# Nanobody design against an antibiotic biosynthesis monooxygenase

The target is an antibiotic biosynthesis monooxygenase from Planctomycetota.

Target sequence: MKKKEAKNVITGFTHYTTKPGTGETFLFHCQAFMKQTRTESGCIHFELFQSHTCSTCFIIYHKWESAKVWEEHLNMKYTAEFINAINHIVDKVELIEASETPDTFV

Starting nanobody, numbered sequentially along the chain: QVQLVESVGGLVQPGDSLRLSCAASGPLFALLSYAWFRQVPGKEREFVSHISVIGRTHYADSVEGRFTISRDSAKRTVYLQMNTLAPEDTAAYYCAAVVYAGNGIRRPEVYDSWGQGTLVTVSS

Modelled complex:
């Protein structure tokens, strides 16, 4: 049973589909962005994944102490720099906000 | 960069409601914030409303309580629900998008992309 349903904790999954041949450029921009983001005091998780079956498909899993902290992250200059840097190499972005489901039974 | 296309506006009576939509095309819809501005000929563009990436909303004092901004990620569309319309709401309405506005969400010059505008006329 999950003992902690942290009030105000916000989880998101940002799915990126990049143009063919741009995955390495995308990863390069992600490296700096993740390093900066992980220093934010309200950032619980910030992890990048690349699909094994789709080399242009990436997911950033991110978790924040609150919606306010997430909004502060979105307003950082380096967040905007990242978005501007990837603008020309990304075909699609989807953002899914979610909460963990309770482990109350089957 | 995103391309924005507003729905057709219209001619309505005082007290009527009208819903505008703004279809956004481009890869970064989910990472942008959006605003509505309006302009009466001969005047500067006036801030109407803003919605952030995570759905937080802001309104000009003149429309707060009457207008509602929303976004639908599945439809890649931003909406402006306008209730209790009055003749002073007559204007060309513009959808706008931005990556980073800082404290300047109310200033037109910070916005990166604009729709062509749509006319809303509230008869007197």
């Amino acid at each position: 049973m999950k003992k902690k349903e942290a009030k105000n904790v916000i989880t998101g999954f940002t799915h990126y589909t990049t143009k063919p041949g741009t995955g390495e450029t995308f990863l390069f921009h992600c490296q700096a962005f993740m390093k900066q983001t992980r220093t934010e005091s309200g950032c619980i998780h910030f992890e990048l994944f690349q699909s094994h079956t789709c080399s242009t498909c990436f997911i950033i899993y991110h978790k924040w102490e609150s919606a306010k902290v997430w909004e502060e992250h979105l307003n950082m200059k380096y967040t905007a720099e990242f978005i501007n840097a990837i603008n020309h190499i990304v075909d699609k972005v989807e953002l899914i906000e979610a909460s963990e489901t309770p482990d109350t039974f089957v | 960069q995103v391309q924005l296309v507003e729905s057709v506006g219209g001619l309505v009576q005082p007290g009527d409601s009208l819903r505008l939509s703004c279809a956004a095309s481009g890869p970064l819809f989910a990472l942008l914030s959006y605003a509505w501005f309006r302009q009466v000929p001969g005047k500067e563009r006036e801030f109407v409303s803003h919605i952030s990436v995570i759905g937080r909303t802001h309104y000009a004092d003149s429309v707060e309580g009457r207008f509602t901004i929303s976004r639908d990620s599945a439809k890649r569309t931003v909406y402006l629900q306008m209730n209790t319309l009055a003749p002073e709401d007559t204007a060309a309405y513009y959808c706008a998008a931005v990556v980073y506005a800082g404290n300047g969400i109310r200033r037109p010059e910070v916005y990166d992309s604009w729709g062509q505008g749509t006319l809303v006329t509230v008869s007197s």

All structures and binding changes here are computational predictions, not experimental observations.

## The helical face and its borders

Problem: What does L28I, in the binder's CDR1, do to the starting design?

Solution: This candidate is expected to be a stronger binder and becomes the baseline, the design to beat. Leu28 lay against the target's Asn87 and Val90, whereas isoleucine keeps only Asn87. The contacts do not explain the gain, though branching nearer the backbone may steady the loop.

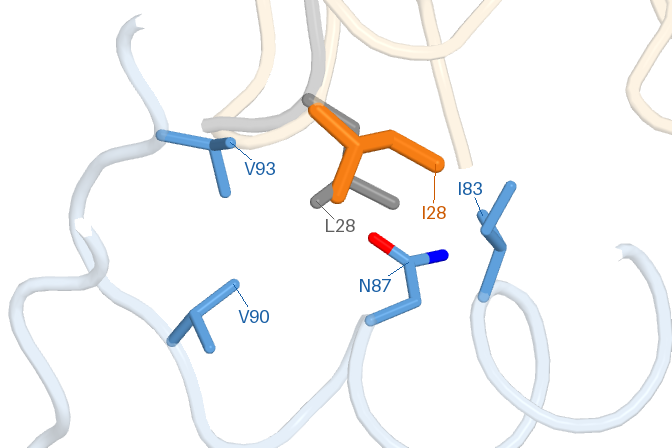
L28I beside Ile83, Asn87, Val90 and Val93, with the old side chain gray, the new one orange and target residues blue. The close-ups each come from a single predicted structure, whose polar contacts are dashed; the description keeps to bonds found in a majority of the models.

Problem: How does R107S, in CDR3, compare with the baseline?

Solution: Predicted binding is essentially unchanged, and the baseline stays. Neither arginine nor serine makes lasting contact with the target, which probably explains why the charge is dispensable.

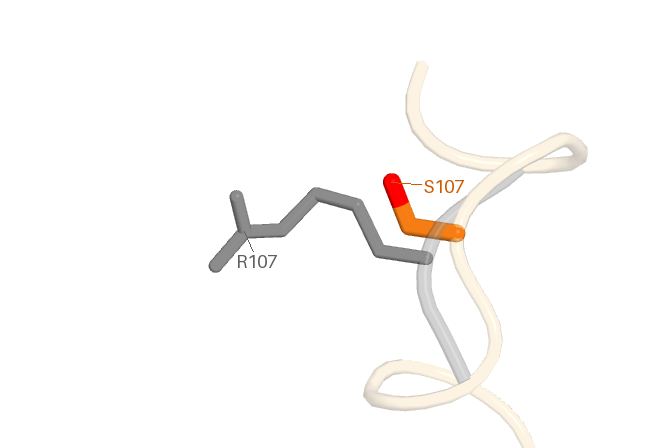
R107S, with no target residue near enough to be drawn.

Problem: What follows from pairing V53I and R56K in CDR2?

Solution: The candidate is expected to be a weaker binder and is set aside. Ile53 meets the target's Leu74 as valine did. Arg56 only grazed the target's Lys68 and Glu71, while lysine forms a salt bridge with Glu71. However, the binder's Ser52 loses its hydrogen bond to that glutamate, and its Ile54 leaves the target's Ala67. These losses may outweigh the new bridge, though neither mutation can be singled out.

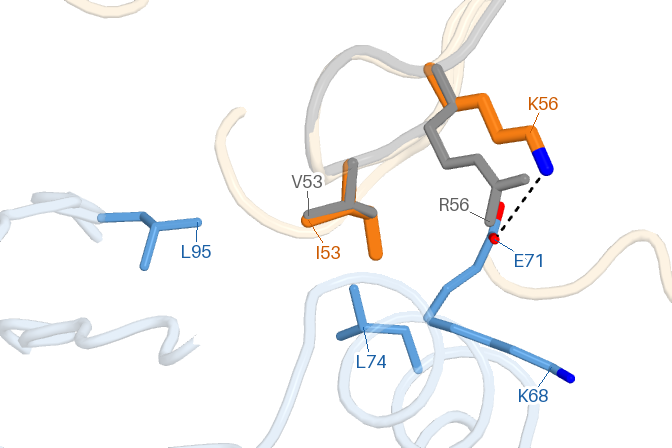
V53I and R56K with the target's Lys68, Glu71, Leu74 and Leu95.

Problem: How does L31I in CDR1 fare together with R56H in CDR2?

Solution: A weaker binder is expected, so neither mutation is kept. Ile31 retains leucine's contacts with the target's Ile83 and Val93, and His56 replaces arginine's glancing contact with a hydrogen bond to Glu71. Nothing in these contacts accounts for the decline, which could come from either mutation.

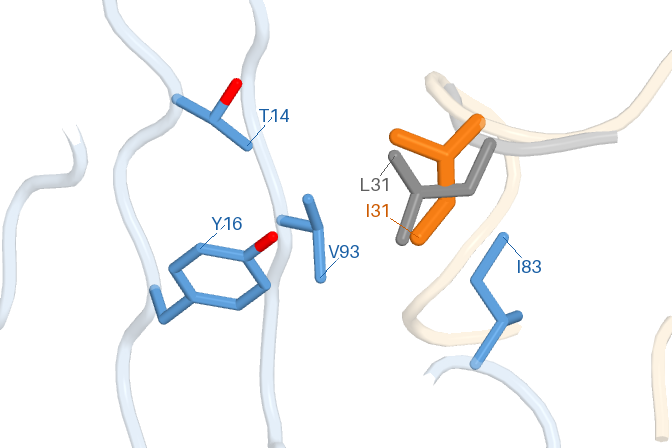
L31I among the target's Thr14, Tyr16, Ile83 and Val93.

## The strand at Val93 and the helices around Asn75

Problem: What is the effect of A30V in CDR1?

Solution: Binding is expected to be about as strong as before, and alanine stays. In the baseline, Ala30 only brushes Val93 and Leu95 on a target strand. Valine rests against both and against Glu94, but the extra contact brings no evident benefit.

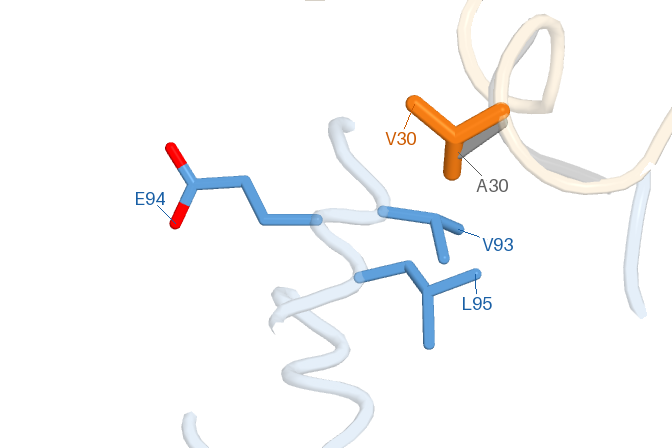
A30V alongside the target's Val93, Glu94 and Leu95.

Problem: What happens when Y100F removes a hydroxyl from CDR3?

Solution: The prediction hardly moves, and the baseline stands. Phenylalanine covers the same target residues as tyrosine: Asn75, Met76, Lys77 and Ala80. The hydroxyl therefore seems to contribute little.

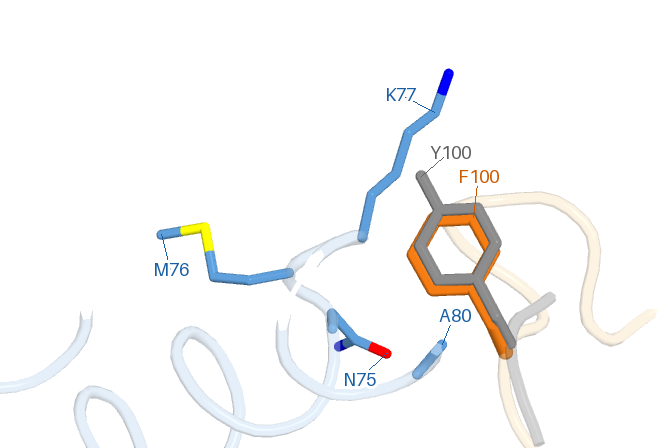
Y100F with the target's Asn75, Met76, Lys77 and Ala80.

Problem: How does CDR1 respond to A30W?

Solution: This candidate is expected to be a much weaker binder and is dropped. Where alanine made light contact, tryptophan lies along the target's Val93, Glu94 and Leu95 and hydrogen-bonds to the Val93 backbone. Valine reached the same residues without penalty, so the large ring may be accommodated only with strain.

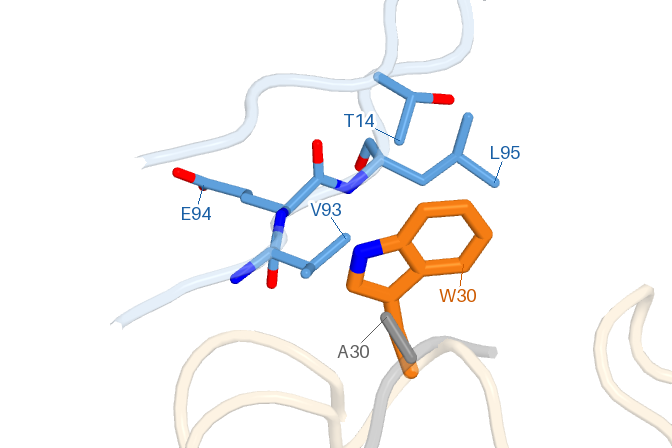
A30W near the target's Thr14, Val93, Glu94 and Leu95.

Problem: What comes of combining L31F in CDR1 with I54L in CDR2?

Solution: Together they give what is expected to be a weaker binder, and both are discarded. Phe31 adds the target's Thr14 and Tyr16 to leucine's partners, Ile83 and Val93. At binder position 54, leucine keeps the target's Trp70 and Glu71 but trades Ala67 for Leu74. The binder's Ile28 also reaches Ile83. Broader contact may come with a poorer fit, but the two mutations cannot be separated here.

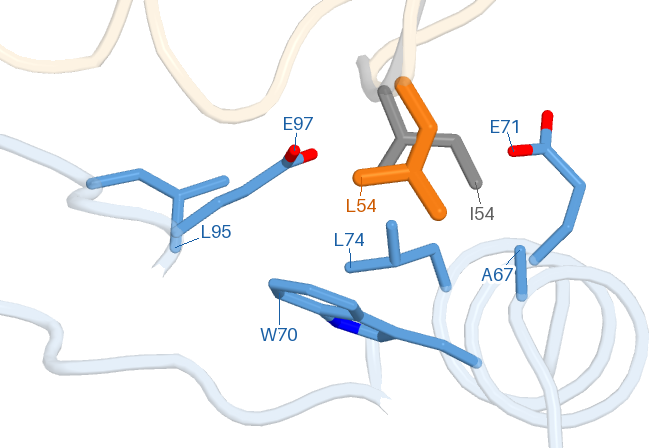
I54L with the target's Ala67, Trp70, Glu71 and Leu74.

Problem: What does Y100S do in CDR3?

Solution: The candidate is expected to bind much like the baseline, which is retained. Serine gives up tyrosine's contact across the target's Asn75, Met76, Lys77 and Ala80 and instead hydrogen-bonds to Asn75. Either that bond compensates or the ring contributes little.

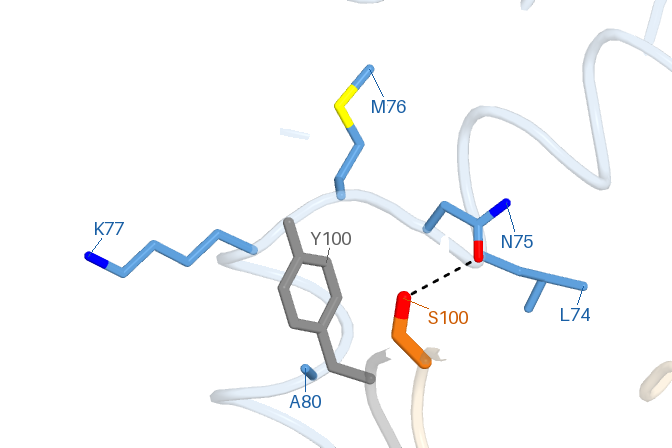
Y100S near the target's Asn75, Met76, Lys77 and Ala80.

## Around Glu71, Ile83 and Val90

Problem: Where does R56T, in CDR2, leave the design?

Solution: It is expected to be a stronger binder, and Thr56 joins Ile28 in the baseline. Arginine merely skimmed the target's Lys68 and Glu71, whereas threonine hydrogen-bonds to Glu71. A short polar side chain may do this with little loss of flexibility. Lysine and histidine also engaged Glu71, but their accompanying mutations prevent a direct comparison.

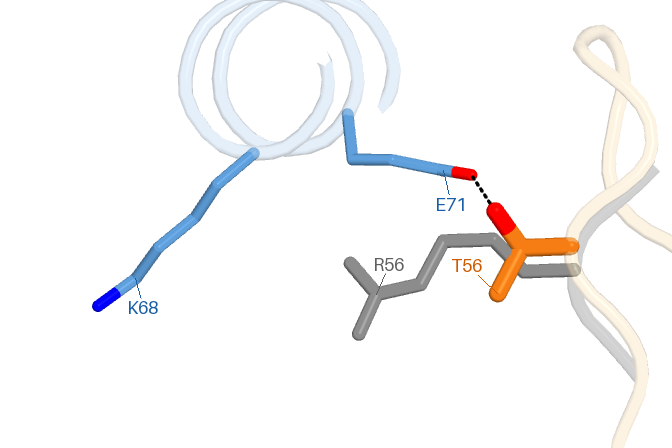
R56T beside the target's Lys68 and Glu71.

Problem: How does I54F, also in CDR2, compare?

Solution: A far weaker binder is expected, so isoleucine stays. Ile54 nestles against Ala67, Trp70 and Glu71 on a target helix, while phenylalanine keeps only Trp70. Over in CDR1, Ala30 loses the contact it makes with the target's Val93 in this baseline. The ring may fit so poorly that it shifts the nanobody.

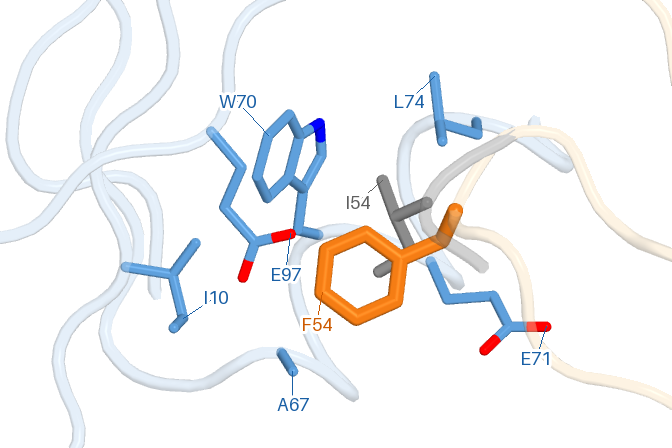
I54F with the target's Ala67, Trp70, Glu71 and Leu74.

Problem: What is the consequence of L31D in CDR1?

Solution: The candidate is expected to be a much weaker binder and is rejected. Leu31 sits against the target's hydrophobic Ile83 and Val93. With aspartate, the binder cannot be placed reliably, so no new contacts can be described. Putting a charge against these nonpolar side chains is probably costly.

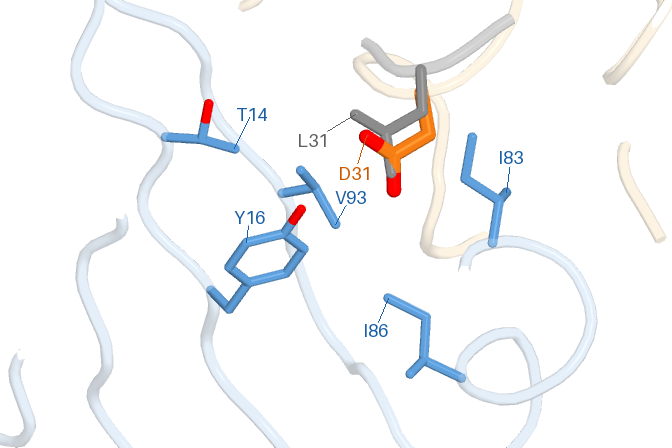
L31D with the target's Thr14, Tyr16, Ile83, Ile86 and Val93.

Problem: What does P27F do to CDR1?

Solution: Predicted binding falls sharply, and proline is kept. Pro27 rests on the target's Val90 and Asp91, and its backbone hydrogen-bonds to that of Val93. Phenylalanine preserves this bond and the Asp91 contact but loses Val90, suggesting that a bulky ring cannot settle against that target loop.

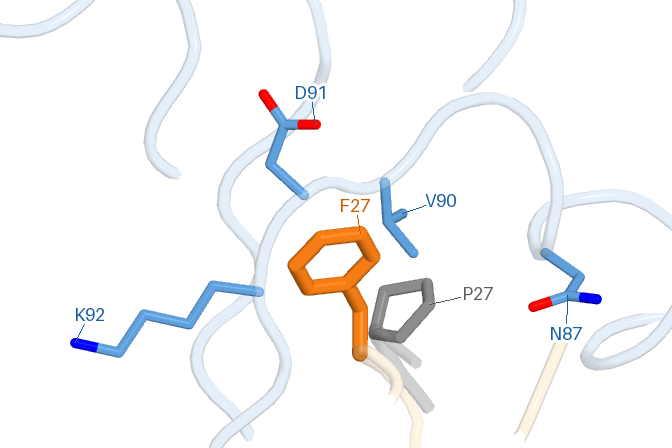
P27F near the target's Asn87, Val90, Asp91 and Lys92.

## The Asn75 region and the CDR1 site

Problem: How do Y34F in CDR1 and Y100R in CDR3 fare together?

Solution: This candidate is expected to be a stronger binder, and both mutations enter the baseline. Binder residue 34 has no persistent target contact as tyrosine or phenylalanine. Arg100 keeps tyrosine's contacts with the target's Asn75, Lys77 and Ala80, loses Met76, and hydrogen-bonds to the Asn75 backbone. The binder's Gly102 also gains a backbone hydrogen bond to Asn75. These bonds offer a plausible explanation, but Y34F could contribute indirectly, so the credit belongs to the pair.

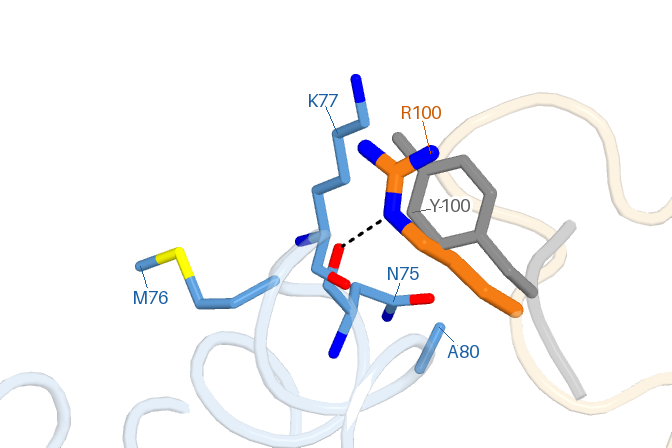
Y100R beside the target's Asn75, Met76, Lys77 and Ala80.

Problem: What changes with P27N in CDR1?

Solution: Binding is expected to stay about level, and the baseline holds. Asparagine keeps proline's contacts with the target's Val90 and Asp91 and hydrogen-bonds to the Val90 backbone. The backbone bond to Val93 disappears, as does the contact between the binder's Ala30 and the target's Glu94. Gains and losses may cancel, and proline itself appears replaceable.

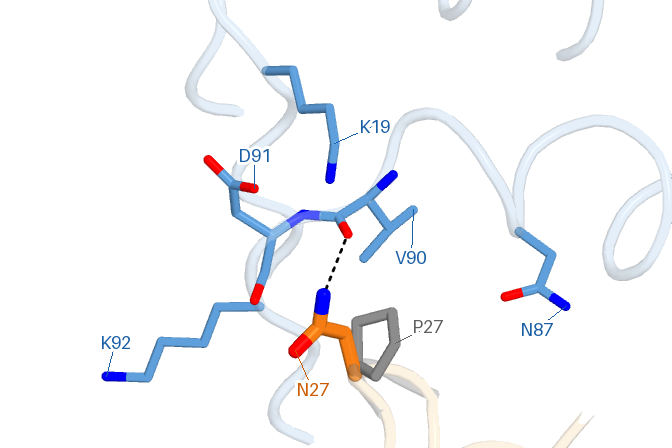
P27N near the target's Asn87, Val90, Asp91 and Lys92.

Problem: How does the design respond to L31Y in CDR1?

Solution: It is expected to be a weaker binder, so leucine remains. Tyrosine keeps the target's Ile83 and Val93, reaches Leu74 and Tyr16, and hydrogen-bonds to Tyr16. The added contacts do not explain the decline. The ring may crowd the site, which would also fit the candidate carrying Phe31.

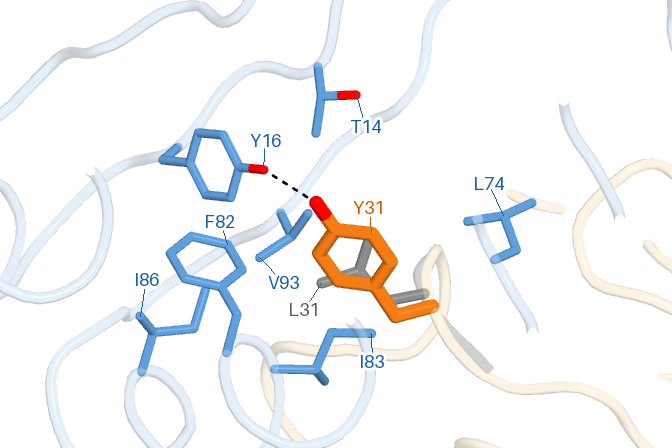
L31Y among the target's Tyr16, Leu74, Ile83 and Val93.

Problem: What results from P27Y in CDR1?

Solution: A much weaker binder is expected, and the mutation is left out. Tyrosine abandons proline's partners on the target, Val90, Asp91 and Val93. It lies instead against the helical Ile83 and Asn87 and hydrogen-bonds to Asn84, while the binder's Ala30 loses the target's Glu94. As with phenylalanine, the ring seems unable to occupy proline's place.

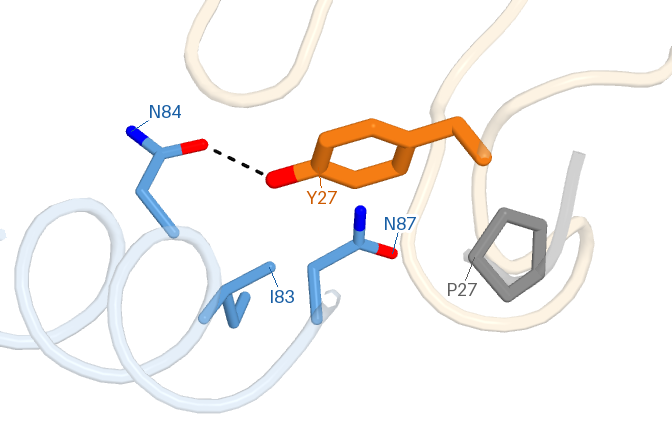
P27Y with the target's Ile83, Asn84 and Asn87, the old binder superimposed on the new pose.

## What the target wants from a binder

The best design carries L28I, Y34F, R56T and Y100R. It is expected to be a much stronger binder than the starting nanobody, and its interface is modelled with confidence.

Final sequence: QVQLVESVGGLVQPGDSLRLSCAASGPIFALLSFAWFRQVPGKEREFVSHISVIGTTHYADSVEGRFTISRDSAKRTVYLQMNTLAPEDTAAYYCAAVVRAGNGIRRPEVYDSWGQGTLVTVSS

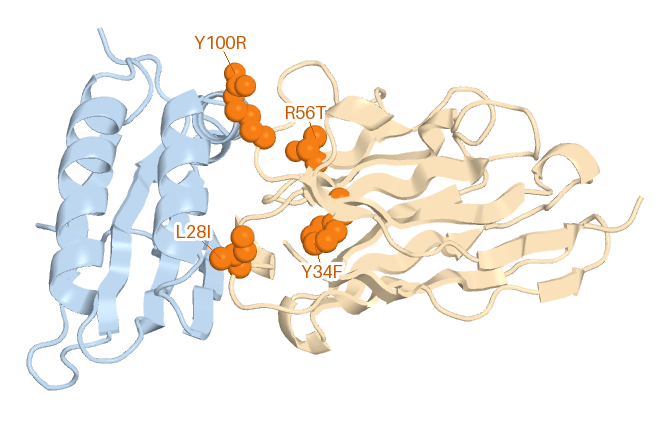
The final complex, with the target pale blue, the binder pale orange and side chains that differ from the start as orange spheres.

In CDR1, the predictions favor a compact residue at 27, proline or asparagine, against the target's Val90 and Asp91. They prefer isoleucine at 28 beside Asn87, a small side chain at 30 along the strand, and leucine at 31 against Ile83 and Val93.

In CDR2, they favor aliphatic contact with the target's helical face, with Val53 on Leu74 and Ile54 on Ala67, Trp70 and Glu71. The binder's short, polar Ser52 and Thr56 supply hydrogen bonds to Glu71.

In CDR3, Val99 covers the target's Ala80 and Ile83, although no candidate varies it. Position 100 tolerates rings or serine, but the favored design has arginine there, introduced together with Phe34, and both Arg100 and Gly102 hydrogen-bond to the target's Asn75.

The predictions argue against aromatic rings at binder positions 27, 30, 31 and 54, and against a negative charge at 31. On this target, they favor side chains that fit their sites over those that simply touch more residues.